Nanobody mutations at the surface of a Paenibacillus hydrolase

The target is a HAD-superfamily hydrolase from Paenibacillus, or possibly one domain of it: MFFITENNGVDWEGGGNVAIKAIALDFDGLIVDTETASYDSFCELVRSFDLDMPLEVWKEWVGGIQTWQLACDYLDEQLGKPVDREGLHRRHREMYTELIAELDVMPGVKQLLEDARRIGLRVALASSASAAWAVEHIKRCGLIDYFDVLQTRDDAAKVKPDPEIYRKAVEKLGVKPEETIAFEDSLVGTLAAKAAGLSCVAVPNRVTRLFSFDHVDLQLASLADMSLEEIIRTLEQSRASAQG

The starting binder is a nanobody: DVQLVESGGGLVQPGGSLRLSCAASGFTNDFALMGWFRQAPGKEREFIGAILRSSGTKYYAISERGRFTISRDNSKNTLYLQMNSLRPEDTAVYYCAALDVDIDDDGPALYTMYWGQGTLVTVSS

The predicted pose of the binder on its target:
Amino acid sequence: MFFITENNGVDWEGGGNVAIKAIALDFDGLIVDTETASYDSFCELVRSFDLDMPLEVWKEWVGGIQTWQLACDYLDEQLGKPVDREGLHRRHREMYTELIAELDVMPGVKQLLEDARRIGLRVALASSASAAWAVEHIKRCGLIDYFDVLQTRDDAAKVKPDPEIYRKAVEKLGVKPEETIAFEDSLVGTLAAKAAGLSCVAVPNRVTRLFSFDHVDLQLASLADMSLEEIIRTLEQSRASAQG
Amino acid sequence: DVQLVESGGGLVQPGGSLRLSCAASGFTNDFALMGWFRQAPGKEREFIGAILRSSGTKYYAISERGRFTISRDNSKNTLYLQMNSLRPEDTAVYYCAALDVDIDDDGPALYTMYWGQGTLVTVSS
């Protein structure tokens, strides 16, 4: 069901108190599908024991939140003996690092960044990952020049779901929280963005879509589904309805 | 090992109230977040709300705004969920969760979720 508003304008130049001036993007699971790569790598590890990942264990792999203990408990039970969890964790990380190095950006990410540039919005990366992880992959994907601010764990005391990452990104962008849209795939990231006072668009991936995102301002199946202008218009309509 | 034990579930009439408790034990780290989820029969596990350990900041799902209140007793590592104006659609197993984070110097943040076994809440006349 669609609602068409008589007000088709979007205020790009800060003509109102709610004009959007910036976007802030997560990296893991949003720009590059690191969540699926992590899951696929773990499925491969389980197969090295002549087992398959059961649907029930898969459903507990949620939100950018690793359910490593559940997966290892499954292996312990199936093998009848404890697995080397630290060694398995290290091997898993090596495997998904290799997979991620070959991944392209998620659908719609480049168009979102092009849209932001075209309409003059400022752009931040806001990641709980290290710069060595997030920024290097942004460079590999050829996206570095789109970003005005690179806020990573290296410049913060706390990571998501603490709002500090987003608060510092907004500060470095020189805008207000209510002028900024966060794009997130996960529970921890969406909580951080909302606690920092940003509008938040959730774009859950295959792993993270198992959570409810009722706390966000908009949920999309893919960034390819709506243009940035449509997203801004939708968020401003929702804001007007809540105040009315 | 971290253990979360929920209590306070039971049968309640529509319009009634319940207070759930979650006792946390066996932890050696500060949790980044503690929270409540629920799962109705045949539905996905649904976020209700959470409290950030570092600041006490509370988050709530929009659908539960105003009826449910999360609080924490820092001296006892106990999380509470006060539920008011209960409706039959609130019938579910309610889960306590705690989110731990491990920082890899040269990689992503690694999150681990600990879950309780759940406590059943039934809202029925």

The site consists largely of target loops, with Ser128 to Ser130, Arg153 and Lys158 to Asp162 flanked by helices bearing Arg93, Trp133 and Leu187 to Ala195. The nanobody meets it mainly through CDR3, with help from CDR1, CDR2 and the framework. Residues are numbered sequentially along each chain, without an antibody numbering scheme. All structures and outcomes here are computed predictions about the interface, not measurements. Each design is compared with the parent sequence, the best one up to that point.

For P108N, the prediction is that binding holds steady. Pro108 in CDR3 rests against the target's Trp133, whereas asparagine lies against target Ala129 and hydrogen-bonds to Ser130. The polar contacts may simply offset the lost ring packing, and proline stays.

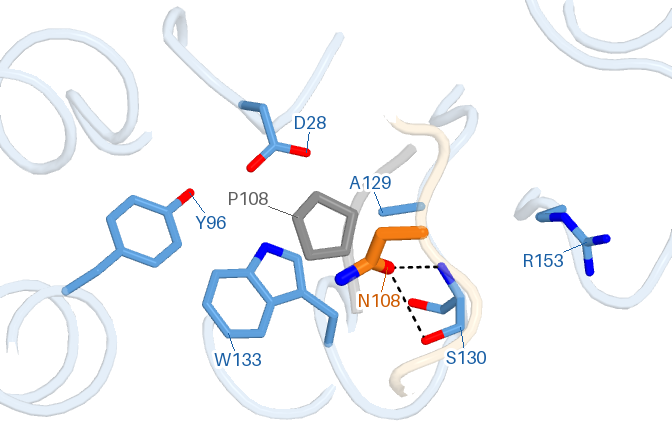
P108N near target Ala129, Ser130 and Trp133, with the old side chain gray, the new one orange and target residues blue. Each close-up shows one of several predicted models, with close polar atoms joined by dashes; some don't hold up in repeat predictions, and the text doesn't count them.

The L52N/G107I design is predicted to perform far worse than the parent sequence. In the parent, Leu52 of CDR2 lies against target Pro161 and Asp162, while the backbone of Gly107 in CDR3 hydrogen-bonds to target Ser130 and Arg153. The mutant cannot be placed reliably on the target, and the loss cannot be assigned to either mutation alone.

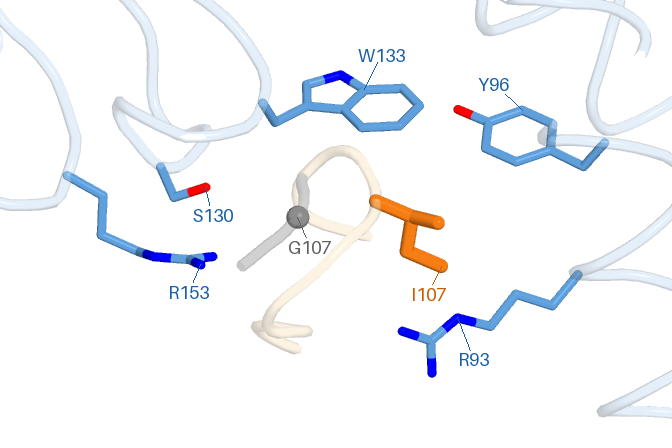
G107I with target Ser130, Trp133 and Arg153.

Once G107V/Y111T is introduced, the modelled interaction weakens greatly. Besides the glycine, this removes a CDR3 tyrosine that hydrogen-bonds to target Ser128 and the Lys160 backbone while nestling against Lys160 and Val188. Threonine is probably too short to do the same, but the binding geometry is uncertain and the effects are not separated here.

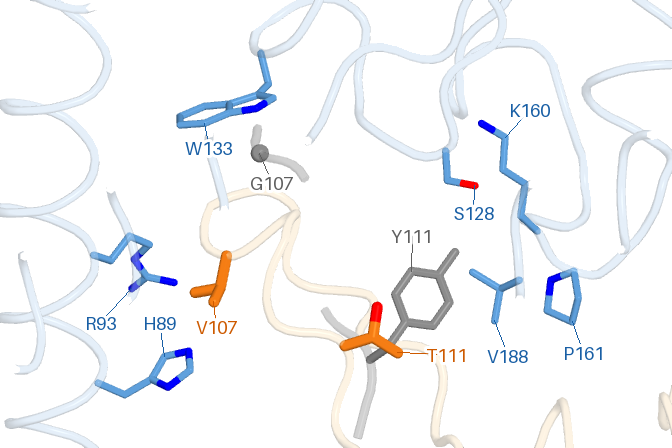
G107V/Y111T among target Ser128, Trp133, Lys160 and Val188.

Given G107R, predicted binding drops. The arginine reaches target His89 and Arg93 and keeps the backbone bond to Arg153, but the bonds to Ser130 disappear. Its new side-chain contacts apparently cannot replace the close backbone approach that glycine allows.

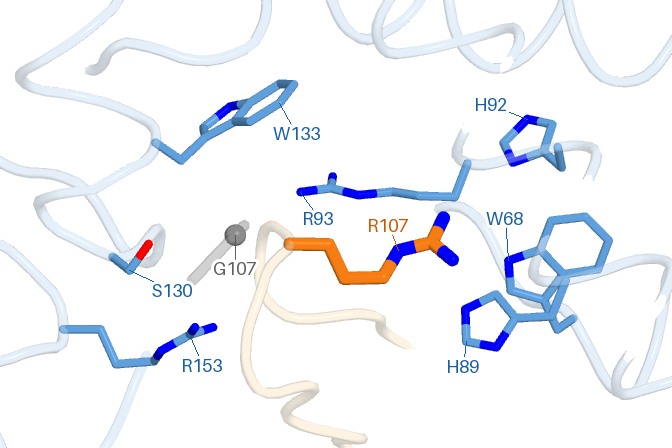
G107R beside target His89, Arg93, Ser130 and Arg153.

For G107V alone, computed binding deteriorates, and no dependable placement emerges. A branched side chain may crowd the target's Ser130 loop or disfavor a backbone shape open to glycine. The loss is smaller than with G107V/Y111T, suggesting that the binder's Tyr111 makes its own contribution.

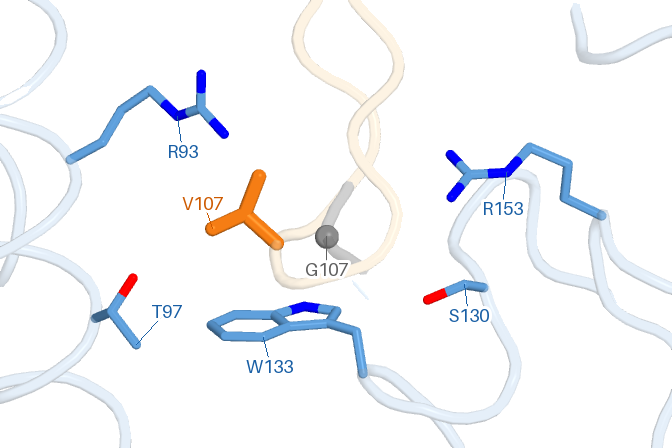
G107V near target Ser130, Trp133 and Arg153.

The D106S design is expected to perform on a par with the parent sequence. Asp106 in CDR3 only grazes the target, and serine gains a backbone hydrogen bond to target Ser130. That bond brings no evident advantage, so aspartate remains.

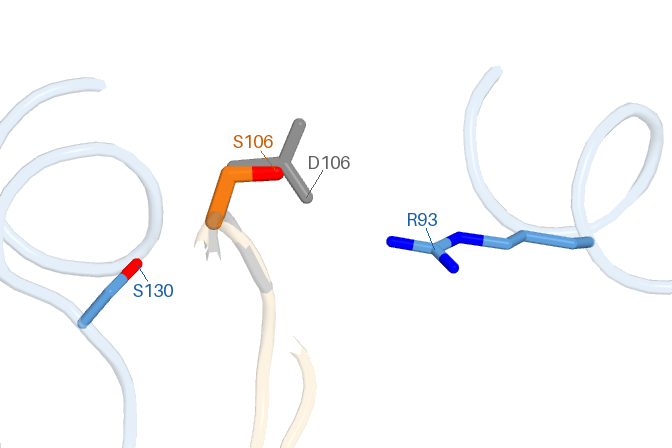
D106S with target Arg93 and Ser130.

With P108E in place, the predicted interaction weakens. Glutamate gives up the contact with target Trp133 for a salt bridge to Arg93, and binder Ile62 gains a backbone bond to target Asp214. Asparagine also lost the tryptophan contact, without penalty, so the cost may lie in placing a charge here without asparagine's bonds to Ser130.

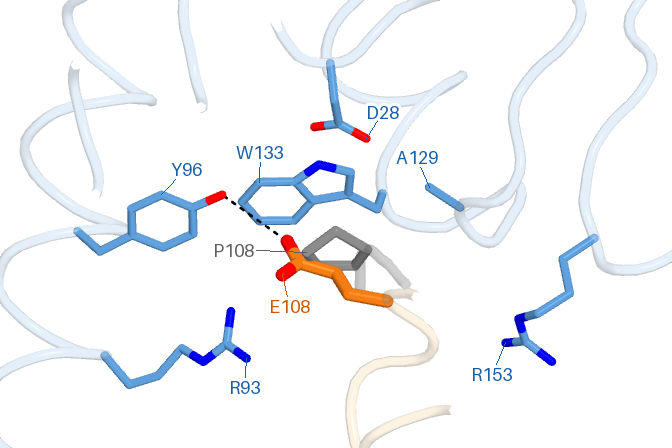
P108E among target Asp28, Arg93 and Trp133.

Modelled binding falls with G107E. Glutamate merely brushes target Arg93 and Arg153, and the backbone bonds made by glycine are gone. Positive, negative and hydrophobic replacements all fare worse, which suggests that this position is best left without a side chain.

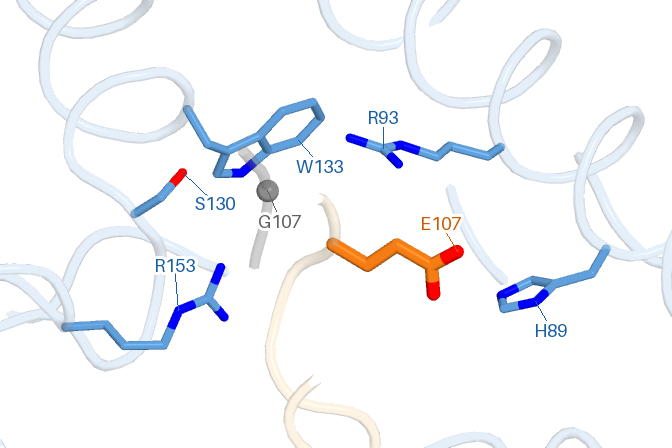
G107E beside target Arg93, Ser130 and Arg153.

The result for D106T is essentially unchanged predicted binding. Where aspartate made only glancing contact, threonine hydrogen-bonds to target Arg93 and, through its backbone, to Ser130. As with serine, the new bonds may do little more than replace bonds to water, and the parent sequence is kept.

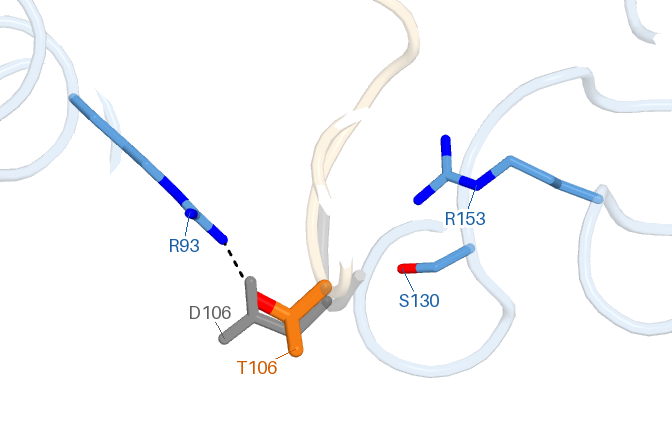
D106T near target Arg93, Ser130 and Arg153.

The I103L design is predicted to outperform the parent sequence. Both side chains at this CDR3 position lie against target Arg153 and Val159, so the contacts do not explain the gain. Leucine branches farther from the backbone and may fit that surface more comfortably. I103L is carried forward.

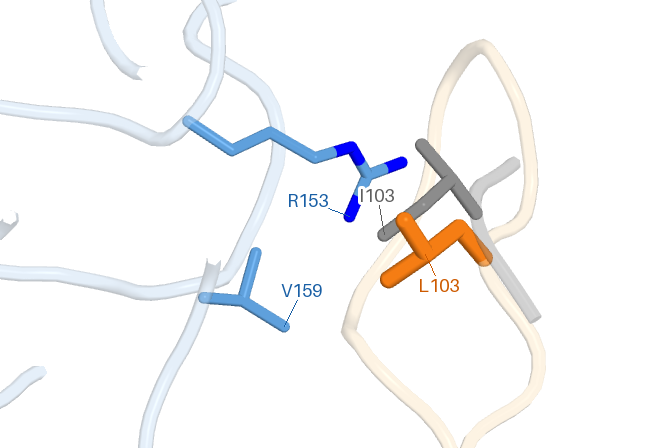
I103L with target Arg153 and Val159.

When S54D is added, the computed interaction strengthens. Ser54 in CDR2 touches target Lys158 and hydrogen-bonds to Asp162. Aspartate exchanges that bond for a salt bridge with Lys158, and pairing with the lysine's charge appears to be worth more. The parent sequence now carries S54D/I103L.

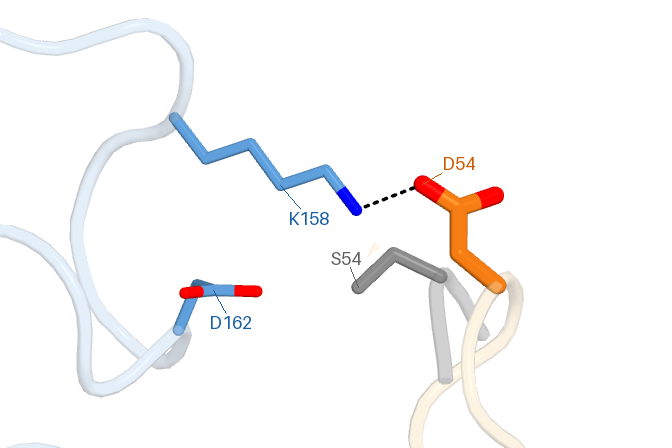
S54D beside target Lys158 and Asp162.

Given L103W, predicted binding drops sharply. Tryptophan still contacts target Arg153 and Val159, but binder Tyr59 loses its hydrogen bond to the target's Pro161 backbone, and packing against target Ala132 and His215 is lost. Binder Asp54 also ends up near the like-charged target Asp162. The bulky ring seems to shift the nanobody, disturbing contacts well away from the mutation.

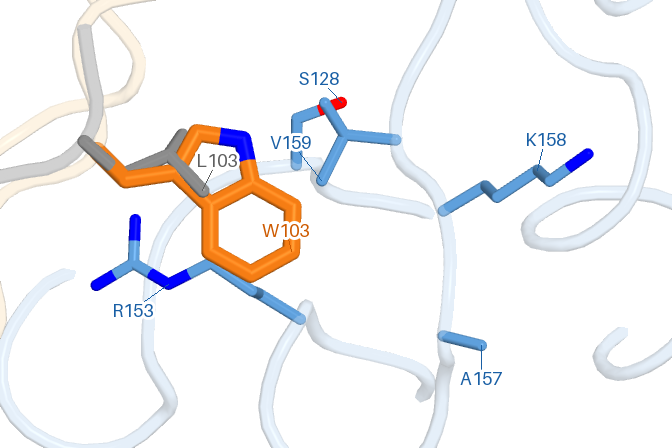
L103W among target Arg153, Lys158 and Val159.

For T57L/D104E, modelled binding improves. In the parent, Asp104 of CDR3 lies against target Arg93, though without the salt bridge it made in the starting design. The longer glutamate forms that bridge, hydrogen-bonds to target His89 and keeps the backbone bond to Arg153, which now also bonds to the backbone of binder Pro108. In CDR2, Thr57 had no consistent contact, and leucine only skims target Ala195. The contacts point toward Glu104, but neither mutation is tested alone. Both join the parent sequence.

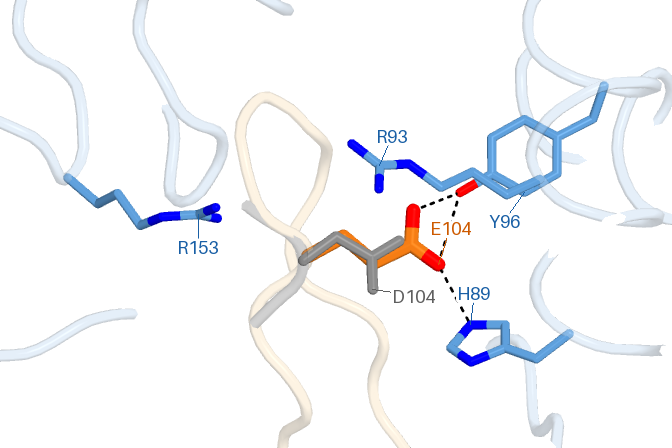
D104E with target His89, Arg93 and Arg153.

The D106I/T112S design is expected to bind less well than the parent sequence. Isoleucine sits against target Ala132, as aspartate now does, and CDR3 residue 112 remains in faint contact with target Ile65 and Gln66. Binder Pro108 gains contact with target Tyr96 but loses its bond to Arg153. A small loop rearrangement, caused by either mutation or both, may be responsible.

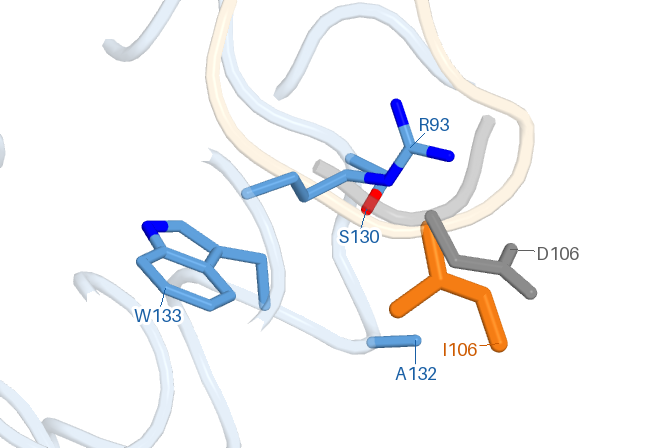
D106I near target Ser130, Ala132 and Trp133.

Once A109P is introduced, the predicted interaction weakens. Proline keeps this CDR3 alanine's contact with target Ser128 and adds Val159, but binder Asp106 leaves target Ala132 and binder Pro108 loses its bond to Arg153. Consecutive prolines may stiffen the loop in a less suitable shape.

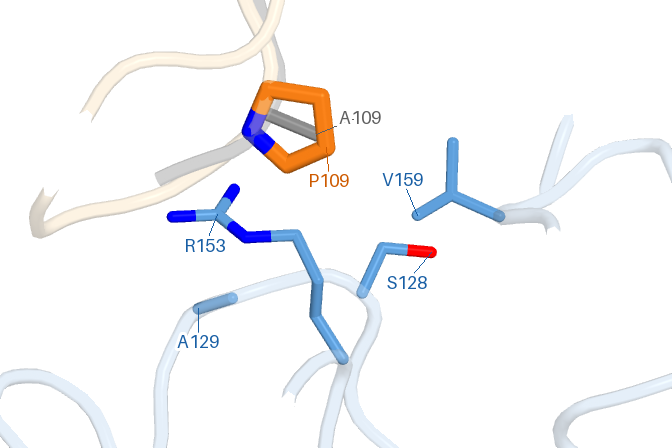
A109P beside target Ser128, Arg153 and Val159.

Computed binding stays level with L52K. Leucine touches target Pro161 and Asp162, while lysine gives up Pro161 and forms a salt bridge with Asp162. Elsewhere, binder Ile62 meets target His215 and binder Pro108 loses its bond to Arg153. Gains and losses appear to cancel, and leucine is retained.

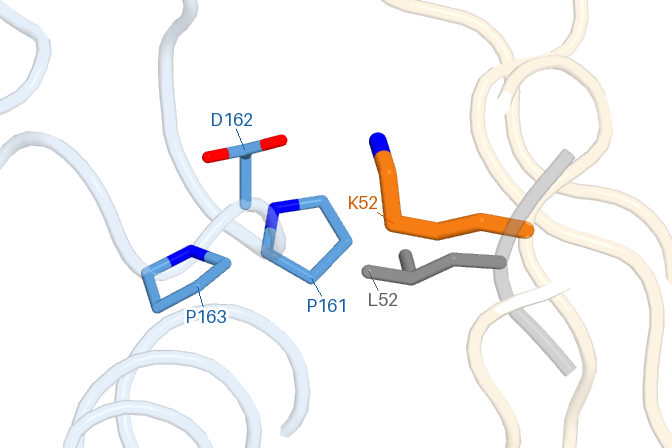
L52K with target Pro161, Asp162 and Pro163.

For D105Y/P108W, predicted binding deteriorates severely. The backbone of binder Asp105 hydrogen-bonds to target Arg93, whereas tyrosine finds no lasting contact. Tryptophan at 108 lies against target Tyr96 and Trp133 but lacks proline's backbone bond to Arg153. Binder Glu104 loses its salt bridge, and framework Phe37 and Phe47 part from target Phe211 and Leu187, respectively. The added bulk probably unseats the nanobody, though each mutation's share is unknown.

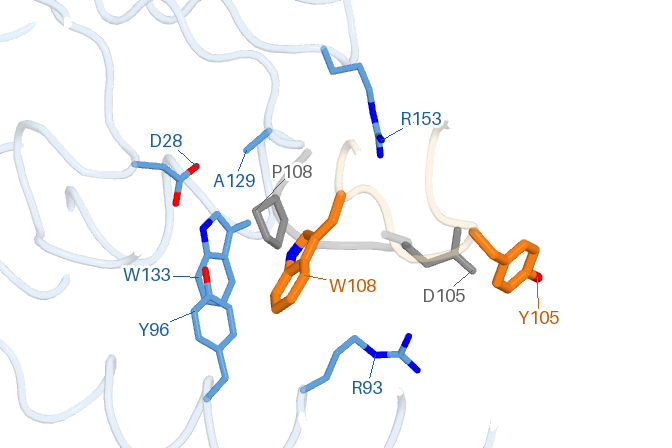
D105Y/P108W among target Arg93, Tyr96, Trp133 and Arg153.

The best design overall carries S54D/T57L/I103L/D104E and is predicted to bind far better than the starting nanobody, with a confidently modelled interface: DVQLVESGGGLVQPGGSLRLSCAASGFTNDFALMGWFRQAPGKEREFIGAILRDSGLKYYAISERGRFTISRDNSKNTLYLQMNSLRPEDTAVYYCAALDVDLEDDGPALYTMYWGQGTLVTVSS

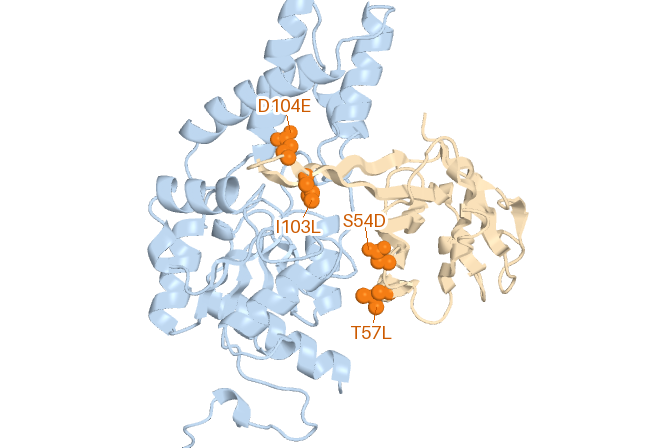
The whole final complex, with the target pale blue, the binder pale orange and side chains that differ from the start as orange spheres.

Against this target, the predictions favor a CDR3 that lies close to the surface. Gly107 brings its backbone to target Ser130 and Arg153, Tyr111 combines aromatic packing with hydrogen bonds at target Ser128 and Lys160, and a medium-sized leucine at 103 fits against target Arg153 and Val159. They also favor acidic side chains within reach of basic ones: Asp54 for target Lys158, and Glu104, assessed only together with Leu57, for target Arg93. Binder Leu33, Phe37, Phe47, Tyr59 and Leu99, never varied here, cover the hydrophobic surface around target Pro161, Leu187, Val188, Leu191 and Phe211.

Small polar residues at binder position 106, asparagine at 108 and lysine at 52 are tolerated without predicted gain. The predictions disfavor replacing Gly107, or placing tryptophan at 103, glutamate at 108 or proline at 109. They also disfavor the D106I/T112S pair and large aromatic residues at 105 and 108 together.